# Reading an antibody interface on proteinase inhibitor I13

The target is proteinase inhibitor I13, a protein from flowering plants (Pentapetalae), and the sequence here may be just one domain of it. The binding site spans helix, strand and loop, mixing charged and polar side chains with hydrophobic ones.

Target sequence: MASICEQVEQGKTSWPELVGETGECAATTIKNENPLVNTRIILEGTVIPLIYICDRVLIWVNDKGITIQTPTIG

Starting antibody Fv: VH: QVQLVQSGAEVKKPGASVKVSCKAFGYTFTSNRMHWVRQAPGQGLEWVGWIRPYDGSTNYAQKFQGRVTMTRDTSISTAYMELSRLRSDDTAVYYCARESDYYPTLKIWGQGTMVTVSS VL: DIQMTQSPSSVSASVGDRVTIACRASESVSTMLNWYQQRPGKAPQLLIYAASLLSSGVPSRFSGSGSGTDFTLTINSLQPEDFATYYCQQDLTSPLTFGGGTKLEIK

Modelled complex:
Amino acid sequence: MASICEQVEQGKTSWPELVGETGECAATTIKNENPLVNTRIILEGTVIPLIYICDRVLIWVNDKGITIQTPTIG
Amino acid sequence: QVQLVQSGAEVKKPGASVKVSCKAFGYTFTSNRMHWVRQAPGQGLEWVGWIRPYDGSTNYAQKFQGRVTMTRDTSISTAYMELSRLRSDDTAVYYCARESDYYPTLKIWGQGTMVTVSS
Amino acid sequence: DIQMTQSPSSVSASVGDRVTIACRASESVSTMLNWYQQRPGKAPQLLIYAASLLSSGVPSRFSGSGSGTDFTLTINSLQPEDFATYYCQQDLTSPLTFGGGTKLEIK
């Protein structure tokens, strides 16, 4: 059986079309298109560890909850 | 629309096991992690762990390691939590709770299952 | 484990009041801090996630602030339905841990 990381990476891994959508709408779309990932909306400027997590999609939003960069696995 | 429905109250003796079920409605069961949280009478909330229904992987609080087993049956959209070697301080309401689609927070909660452990 | 401490443990207030509830983490949780409301006899409900973002359907009279170790939930212009117990919860590390709760009672 392929590892969880191998399985996740067989699906869609990047969502450039979701920039400008609300983070909640983006998260719903992402989960629908790759059901193995876990999304996390995160406010721009938040300090987080610089580590790769193969089943995580960070959704960076501004203070209005709008997606400001391409959601990508990492 | 999205709903979690749990099994009914249980009364158990110390040393027994209990298995609580949580049936999901109104969403794709395999798309979100399912958490279990308990609350002793008059007390706060305590996280037990989660299961990922897609692949069955789990993460348990250290306090429950060796006593808790979380499973699921994707054919009936149901998650289970089994707690063994029960003691009186396991008396609590046990909730299942689904993560939101957009943050690892507990958005959708079941109604809770009271488990009473008494001699 | 990251310990979450809430204060006060209870507060009495009147409809229309402003209430502030504090939550302190034993070590930094960045903005990985959530707030839940639990009405008597009911399951908890998510209010605030990521320290300051309102969950869908939550009234704008609720707000959250803070980062690191010190966090605040503020309720402006209390309504009758706001009398409940409030819990903070960190999701930076396993195990997920909750504060001890703050019971908000009608004066």

Antibody residues carry H: for the heavy chain or L: for the light chain, while target residues have no prefix. Numbering is sequential along each chain. At the start, the heavy chain meets the target around Leu36, Ile41 and Asp55, the light chain reaches Val47, and both touch Arg40.

Every structure and outcome here is computed, with no binding measurement behind it. Each candidate makes one substitution in the baseline, the best design so far, and is compared with it.

## 1. Alanine in place of L:Ser30

In CDR-L1, L:Ser30 hydrogen-bonds to the backbone of Val47. What happens without its hydroxyl?

Prediction: Binding is essentially unchanged, and the baseline stays. Alanine only grazes Val47, suggesting that the hydrogen bond is worth little in this setting.

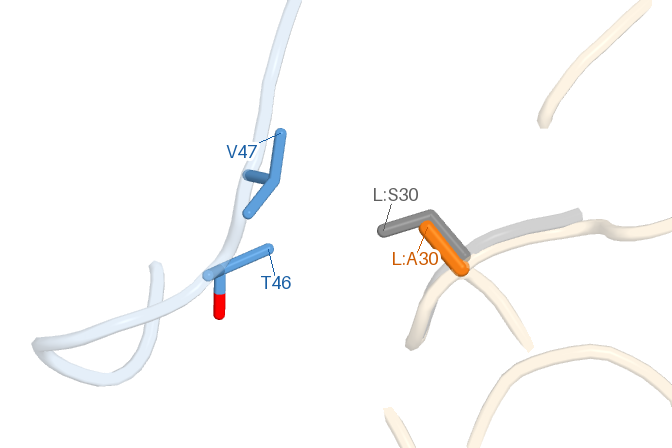
Alanine (orange) in place of L:Ser30 (gray), with target residues Thr46 and Val47 in blue. Here and below, any dashes link polar atoms that lie close in one sampled model; the description keeps to bonds found in a majority of the models.

## 2. Glutamine in place of L:Asp91

L:Asp91 in CDR-L3 holds Arg40 through a salt bridge and a hydrogen bond from its own backbone. How does a neutral amide compare?

Prediction: Glutamine is expected to hurt. No reliable bound arrangement emerges, so new contacts are unknown, but losing the negative charge beside Arg40 is a plausible cause.

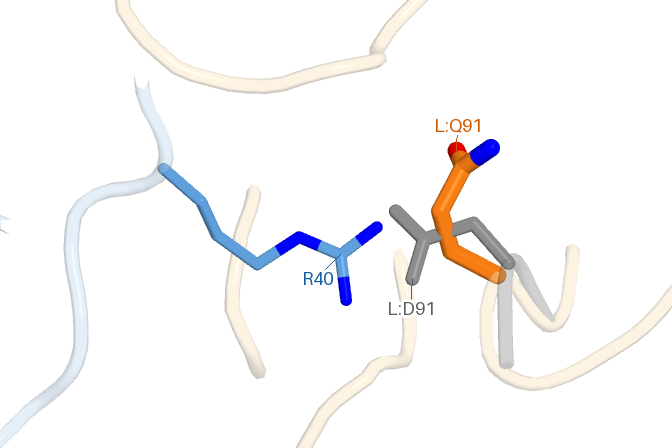
Glutamine in place of L:Asp91, shown with the target's Arg40.

## 3. Leucine in place of H:Tyr54

H:Tyr54 in CDR-H2 rests against Leu36, in a target loop. Does it matter whether this side chain is aromatic?

Prediction: The two rank about level, and tyrosine stays. Leucine also packs against Leu36, so an aliphatic surface seems able to do the same job.

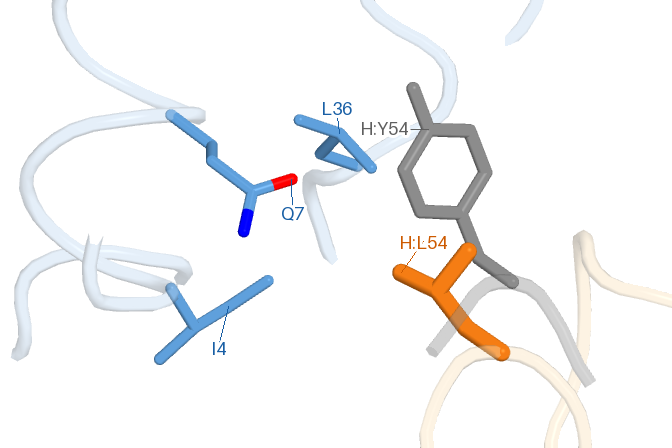
Leucine in place of H:Tyr54, with target residues Ile4, Gln7 and Leu36.

## 4. Tyrosine in place of L:Asp91

Aromatic rings can stack against arginine. What does one do where L:Asp91 pairs with Arg40?

Prediction: The result is a predicted loss, with no dependable model of the complex. Two quite different neutral residues now trail aspartate, which points toward its charge, though its small size may also count.

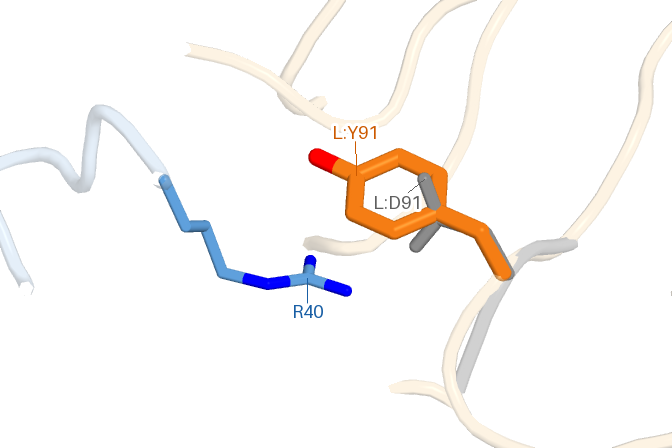
Tyrosine in place of L:Asp91, laid onto the earlier design's pose, with the target's Arg40.

## 5. Serine in place of H:Arg33

H:Arg33 in CDR-H1 makes only glancing contact with Asn38. What follows from a short, uncharged replacement?

Prediction: Serine is expected to hurt, and the antibody's placement becomes uncertain. The faint original contact does not explain this; arginine may contribute through its charge or by supporting neighboring loops.

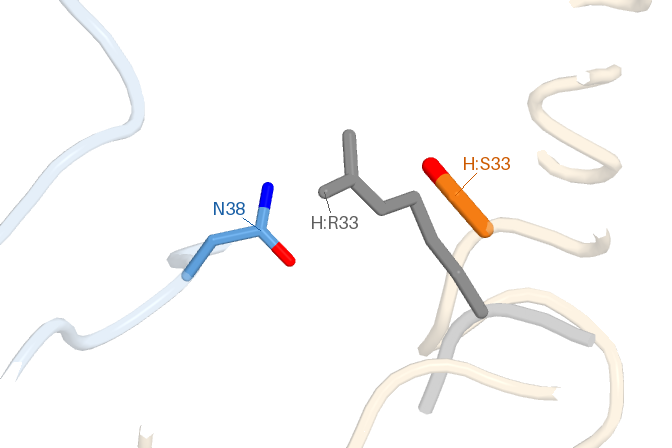
Serine in place of H:Arg33, shown with the target's Asn38.

## 6. Phenylalanine in place of L:Met32

L:Met32 in CDR-L1 lies against Arg40. How does a rigid ring compare with this flexible side chain?

Prediction: Phenylalanine brings a predicted gain and enters the baseline. It keeps the Arg40 contact and adds Ile42 and Ile48. Its broad, nonpolar face probably covers this patch, where a strand and a loop come together, more fully than methionine can.

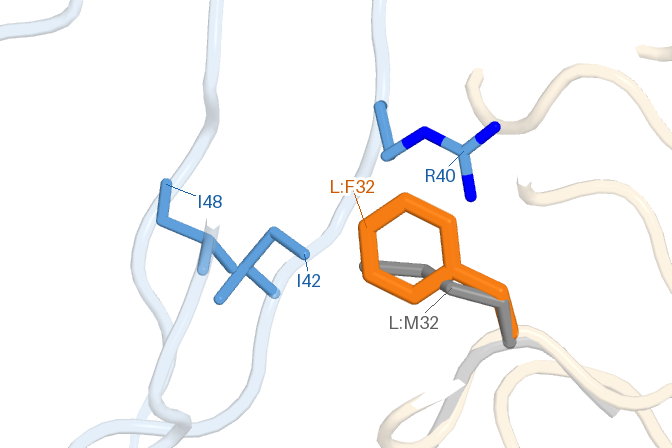
Phenylalanine in place of L:Met32, with target residues Arg40, Ile42 and Ile48.

## 7. Serine in place of L:Phe32

L:Phe32 now touches Arg40, Ile42 and Ile48. What if the position is small and polar?

Prediction: A large predicted loss follows, and no trustworthy pose is found. Serine is presumably too short to span those residues and offers the isoleucines little hydrophobic surface.

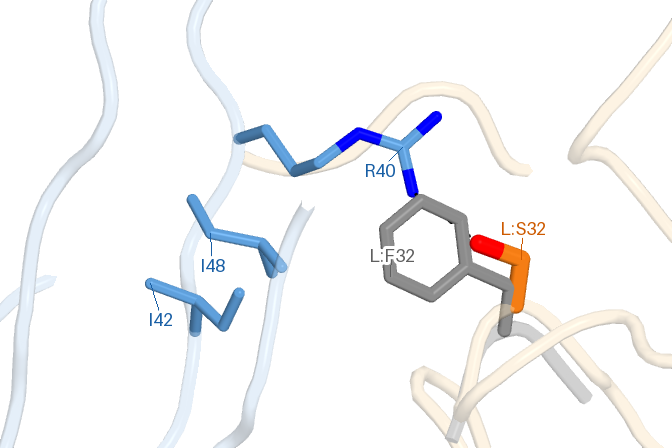
Serine in place of L:Phe32, with target residues Arg40, Ile42 and Ile48.

## 8. Tryptophan in place of H:Tyr54

In the current baseline, H:Tyr54 leans on both Pro35 and Leu36. What does a larger ring system do here?

Prediction: Tryptophan is expected to hurt. It keeps Leu36 but gives up Pro35, while elsewhere L:Thr31 gains contact with Thr46. The bulkier indole may fit the target's Pro35 loop less neatly.

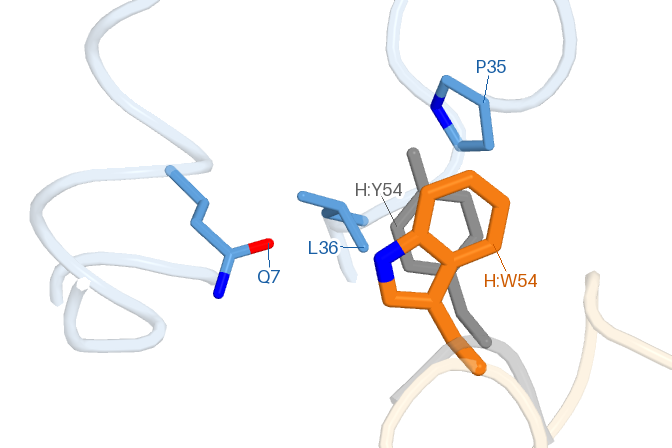
Tryptophan in place of H:Tyr54, with target residues Gln7, Pro35 and Leu36.

## 9. Tryptophan in place of H:Asn32

H:Asn32 in CDR-H1 just brushes Lys31, on a target helix. How does a large aromatic residue fare there?

Prediction: This is a predicted loss, even though tryptophan packs against Lys31. The added contact does not account for the outcome; crowding within the antibody loop is one possibility.

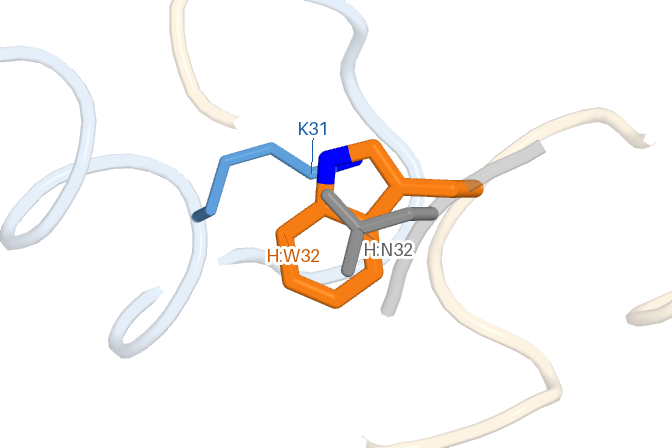
Tryptophan in place of H:Asn32, shown with the target's Lys31.

## 10. Alanine in place of L:Ser30, alongside L:Phe32

L:Ser30 still hydrogen-bonds to the Val47 backbone. What does alanine do in the current baseline?

Prediction: It is expected to help greatly and is carried forward. Alanine packs against Ile48, and contacts shift across the interface. L:Leu92 meets Ile51, H:Arg52 hydrogen-bonds to the Leu36 backbone, and the backbone of H:Asp101 takes over from that of H:Ser31 in bonding to Lys31. H:Tyr102 loses both its packing and its backbone hydrogen bond with Ile41.

The same substitution is neutral in candidate 1, and the two backgrounds differ only at L:32. Alanine and phenylalanine together may let the light chain settle more closely onto the target's hydrophobic loop. A substitution's value can depend on its neighbors.

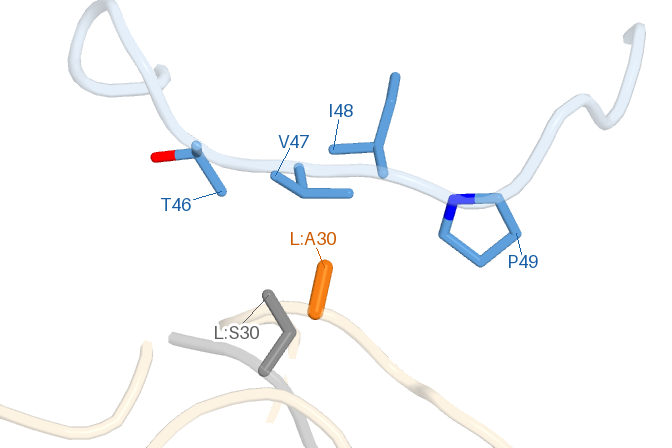
Alanine in place of L:Ser30, with target residues Thr46, Val47, Ile48 and Pro49.

## 11. Tyrosine in place of H:Arg33

H:Arg33 now packs against Asn38. What happens with a residue that is still large but carries no charge?

Prediction: Tyrosine is expected to hurt badly, leaving the bound geometry unresolved. Since both serine and tyrosine fall short, arginine's combination of reach and positive charge probably matters, perhaps because the target's Asp55 is nearby.

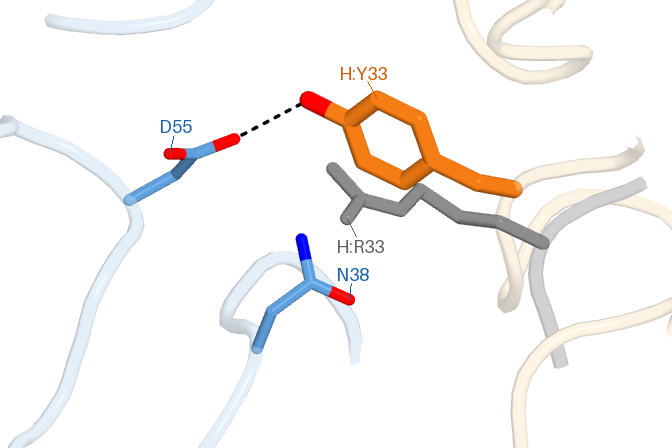
Tyrosine in place of H:Arg33, with target residues Asn38 and Asp55.

## 12. Tyrosine in place of L:Phe32

In this baseline, L:Phe32 sits against Arg40 and Ile42. What difference does one added hydroxyl make?

Prediction: The predicted loss is large, and the complex cannot be modelled with confidence. The hydroxyl may clash or be buried without a partner. Taken with methionine and serine, this suggests a snug site suited to a nonpolar ring.

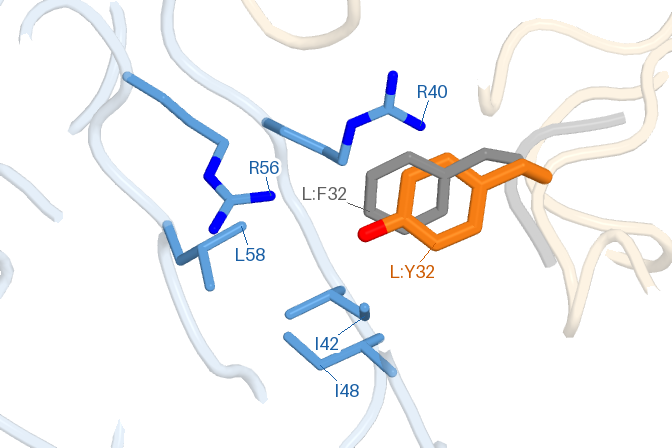
Tyrosine in place of L:Phe32, with target residues Arg40, Ile42, Ile48, Arg56 and Leu58.

## 13. Alanine in place of H:Tyr54

H:Tyr54 covers Pro35 and Leu36. What comes of trimming it to a methyl group?

Prediction: Alanine causes a large predicted loss and scarcely reaches Leu36. Elsewhere, L:Leu92 leaves Ile51, and the Lys31 hydrogen bond returns from H:Asp101 to H:Ser31. With leucine tolerated earlier and tryptophan disfavored, the position seems to need substantial hydrophobic surface, within a size limit.

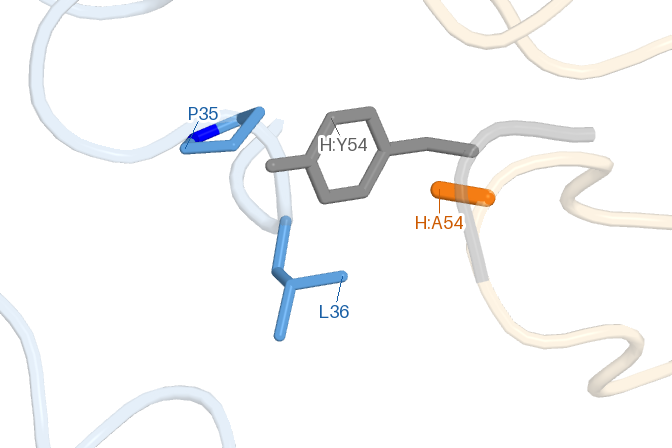
Alanine in place of H:Tyr54, with target residues Pro35 and Leu36.

## 14. Leucine in place of L:Ala30

L:Ala30 rests on Ile48. How does a longer hydrophobic side chain behave there?

Prediction: Leucine is expected to hurt severely. Despite its size, it only skims Val47 and Ile48. H:Arg33 loses its packing with Asn38, and H:Arg52 lets go of Leu36, although the backbones of H:Ser31, H:Asp101 and H:Tyr102 regain their starting hydrogen bonds. The extra bulk probably prevents the close fit that alanine allows.

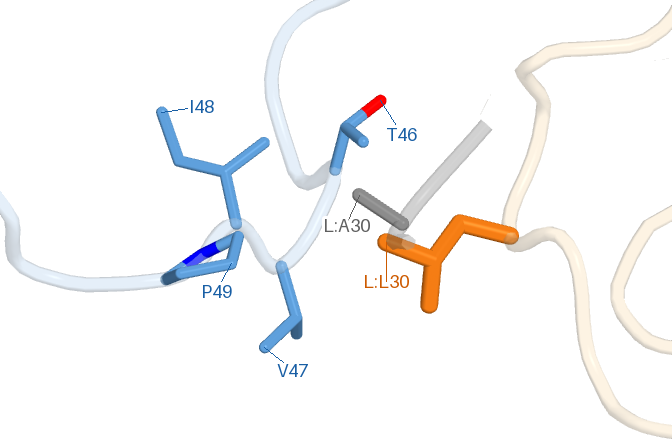
Leucine in place of L:Ala30, with target residues Thr46, Val47, Ile48 and Pro49.

## 15. Asparagine in place of L:Thr31

L:Thr31 in CDR-L1 has only slight contact with Thr46. Does the choice of polar side chain matter here?

Prediction: Little change is expected, so threonine remains. Asparagine lightly touches Ile42 and Thr46, while H:Tyr102 picks up Ile41 and L:Phe32 picks up Ile48. These additions bring no clear benefit, and the substituted side chain appears peripheral.

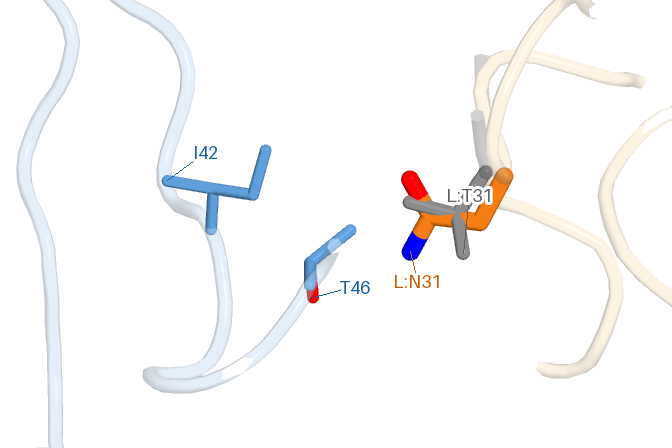
Asparagine in place of L:Thr31, with target residues Ile42 and Thr46.

## 16. Asparagine in place of H:Pro104

H:Pro104 in CDR-H3 presses against Arg40. What happens when its rigid ring becomes a polar amide?

Prediction: Asparagine is expected to help and joins the baseline. It packs against Asn38 and hydrogen-bonds to both that residue and the Thr39 backbone. H:Glu99 also bonds to Asn38, and H:Tyr102 regains its packing with Ile41. The Lys31 bond passes from H:Asp101 to H:Ser31, while the L:Asp91 backbone loses its bond to Arg40.

An amide can both donate and accept hydrogen bonds, which likely suits this polar stretch of strand better than proline does.

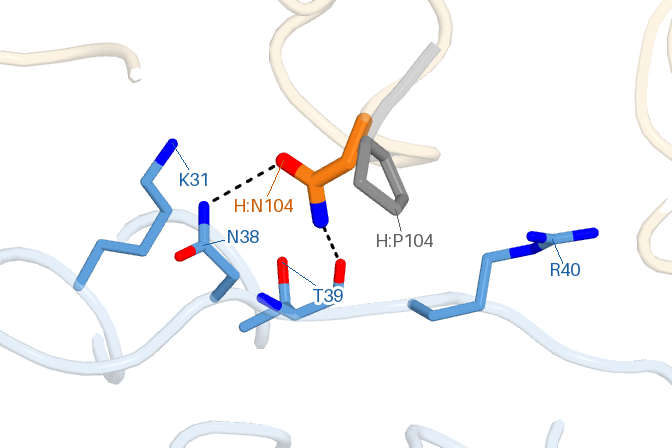
Asparagine in place of H:Pro104, with target residues Lys31, Asn38, Thr39 and Arg40.

## What the target wants from a binder

Candidate 16 is the best design overall, with a confidently modelled interface and a large predicted gain over the start. It carries phenylalanine in place of L:Met32, alanine in place of L:Ser30 and asparagine in place of H:Pro104.

Final antibody Fv: VH: QVQLVQSGAEVKKPGASVKVSCKAFGYTFTSNRMHWVRQAPGQGLEWVGWIRPYDGSTNYAQKFQGRVTMTRDTSISTAYMELSRLRSDDTAVYYCARESDYYNTLKIWGQGTMVTVSS VL: DIQMTQSPSSVSASVGDRVTIACRASESVATFLNWYQQRPGKAPQLLIYAASLLSSGVPSRFSGSGSGTDFTLTINSLQPEDFATYYCQQDLTSPLTFGGGTKLEIK

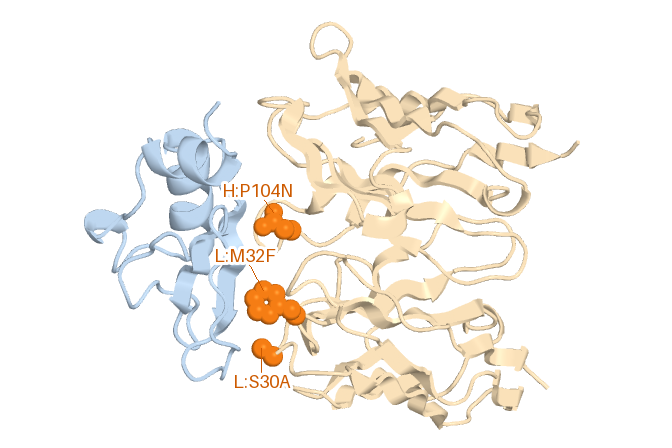
The whole final complex, with the target in pale blue, the antibody in pale orange and side chains that differ from the start as orange spheres.

On the light chain, the predictions favor closely fitted nonpolar groups: phenylalanine at L:32 against Arg40 and Ile42, paired with alanine at L:30 against Ile48. L:Leu92 and L:Thr93 extend the packing to Ile51. Aspartate is preferred at L:91 over glutamine or tyrosine in the starting design, although its salt bridge is not among the final contacts.

On the heavy chain, they favor polar partners for Asn38 and Asp55. Asparagine at H:104 supplies hydrogen bonds, and both H:Arg33 and H:Arg52 contact Asn38 and form salt bridges with Asp55. Beside them, H:54 needs a side chain like tyrosine or leucine to cover Leu36. H:Tyr102 and H:Tyr103 pack around Ile41, though neither is varied here.

The predictions argue against replacing H:Arg33, shrinking H:54 to alanine, putting serine or tyrosine at L:32, or adding bulk with leucine at L:30 or tryptophan at H:32 or H:54. This target appears to reward side chains matched to each patch in both size and polarity.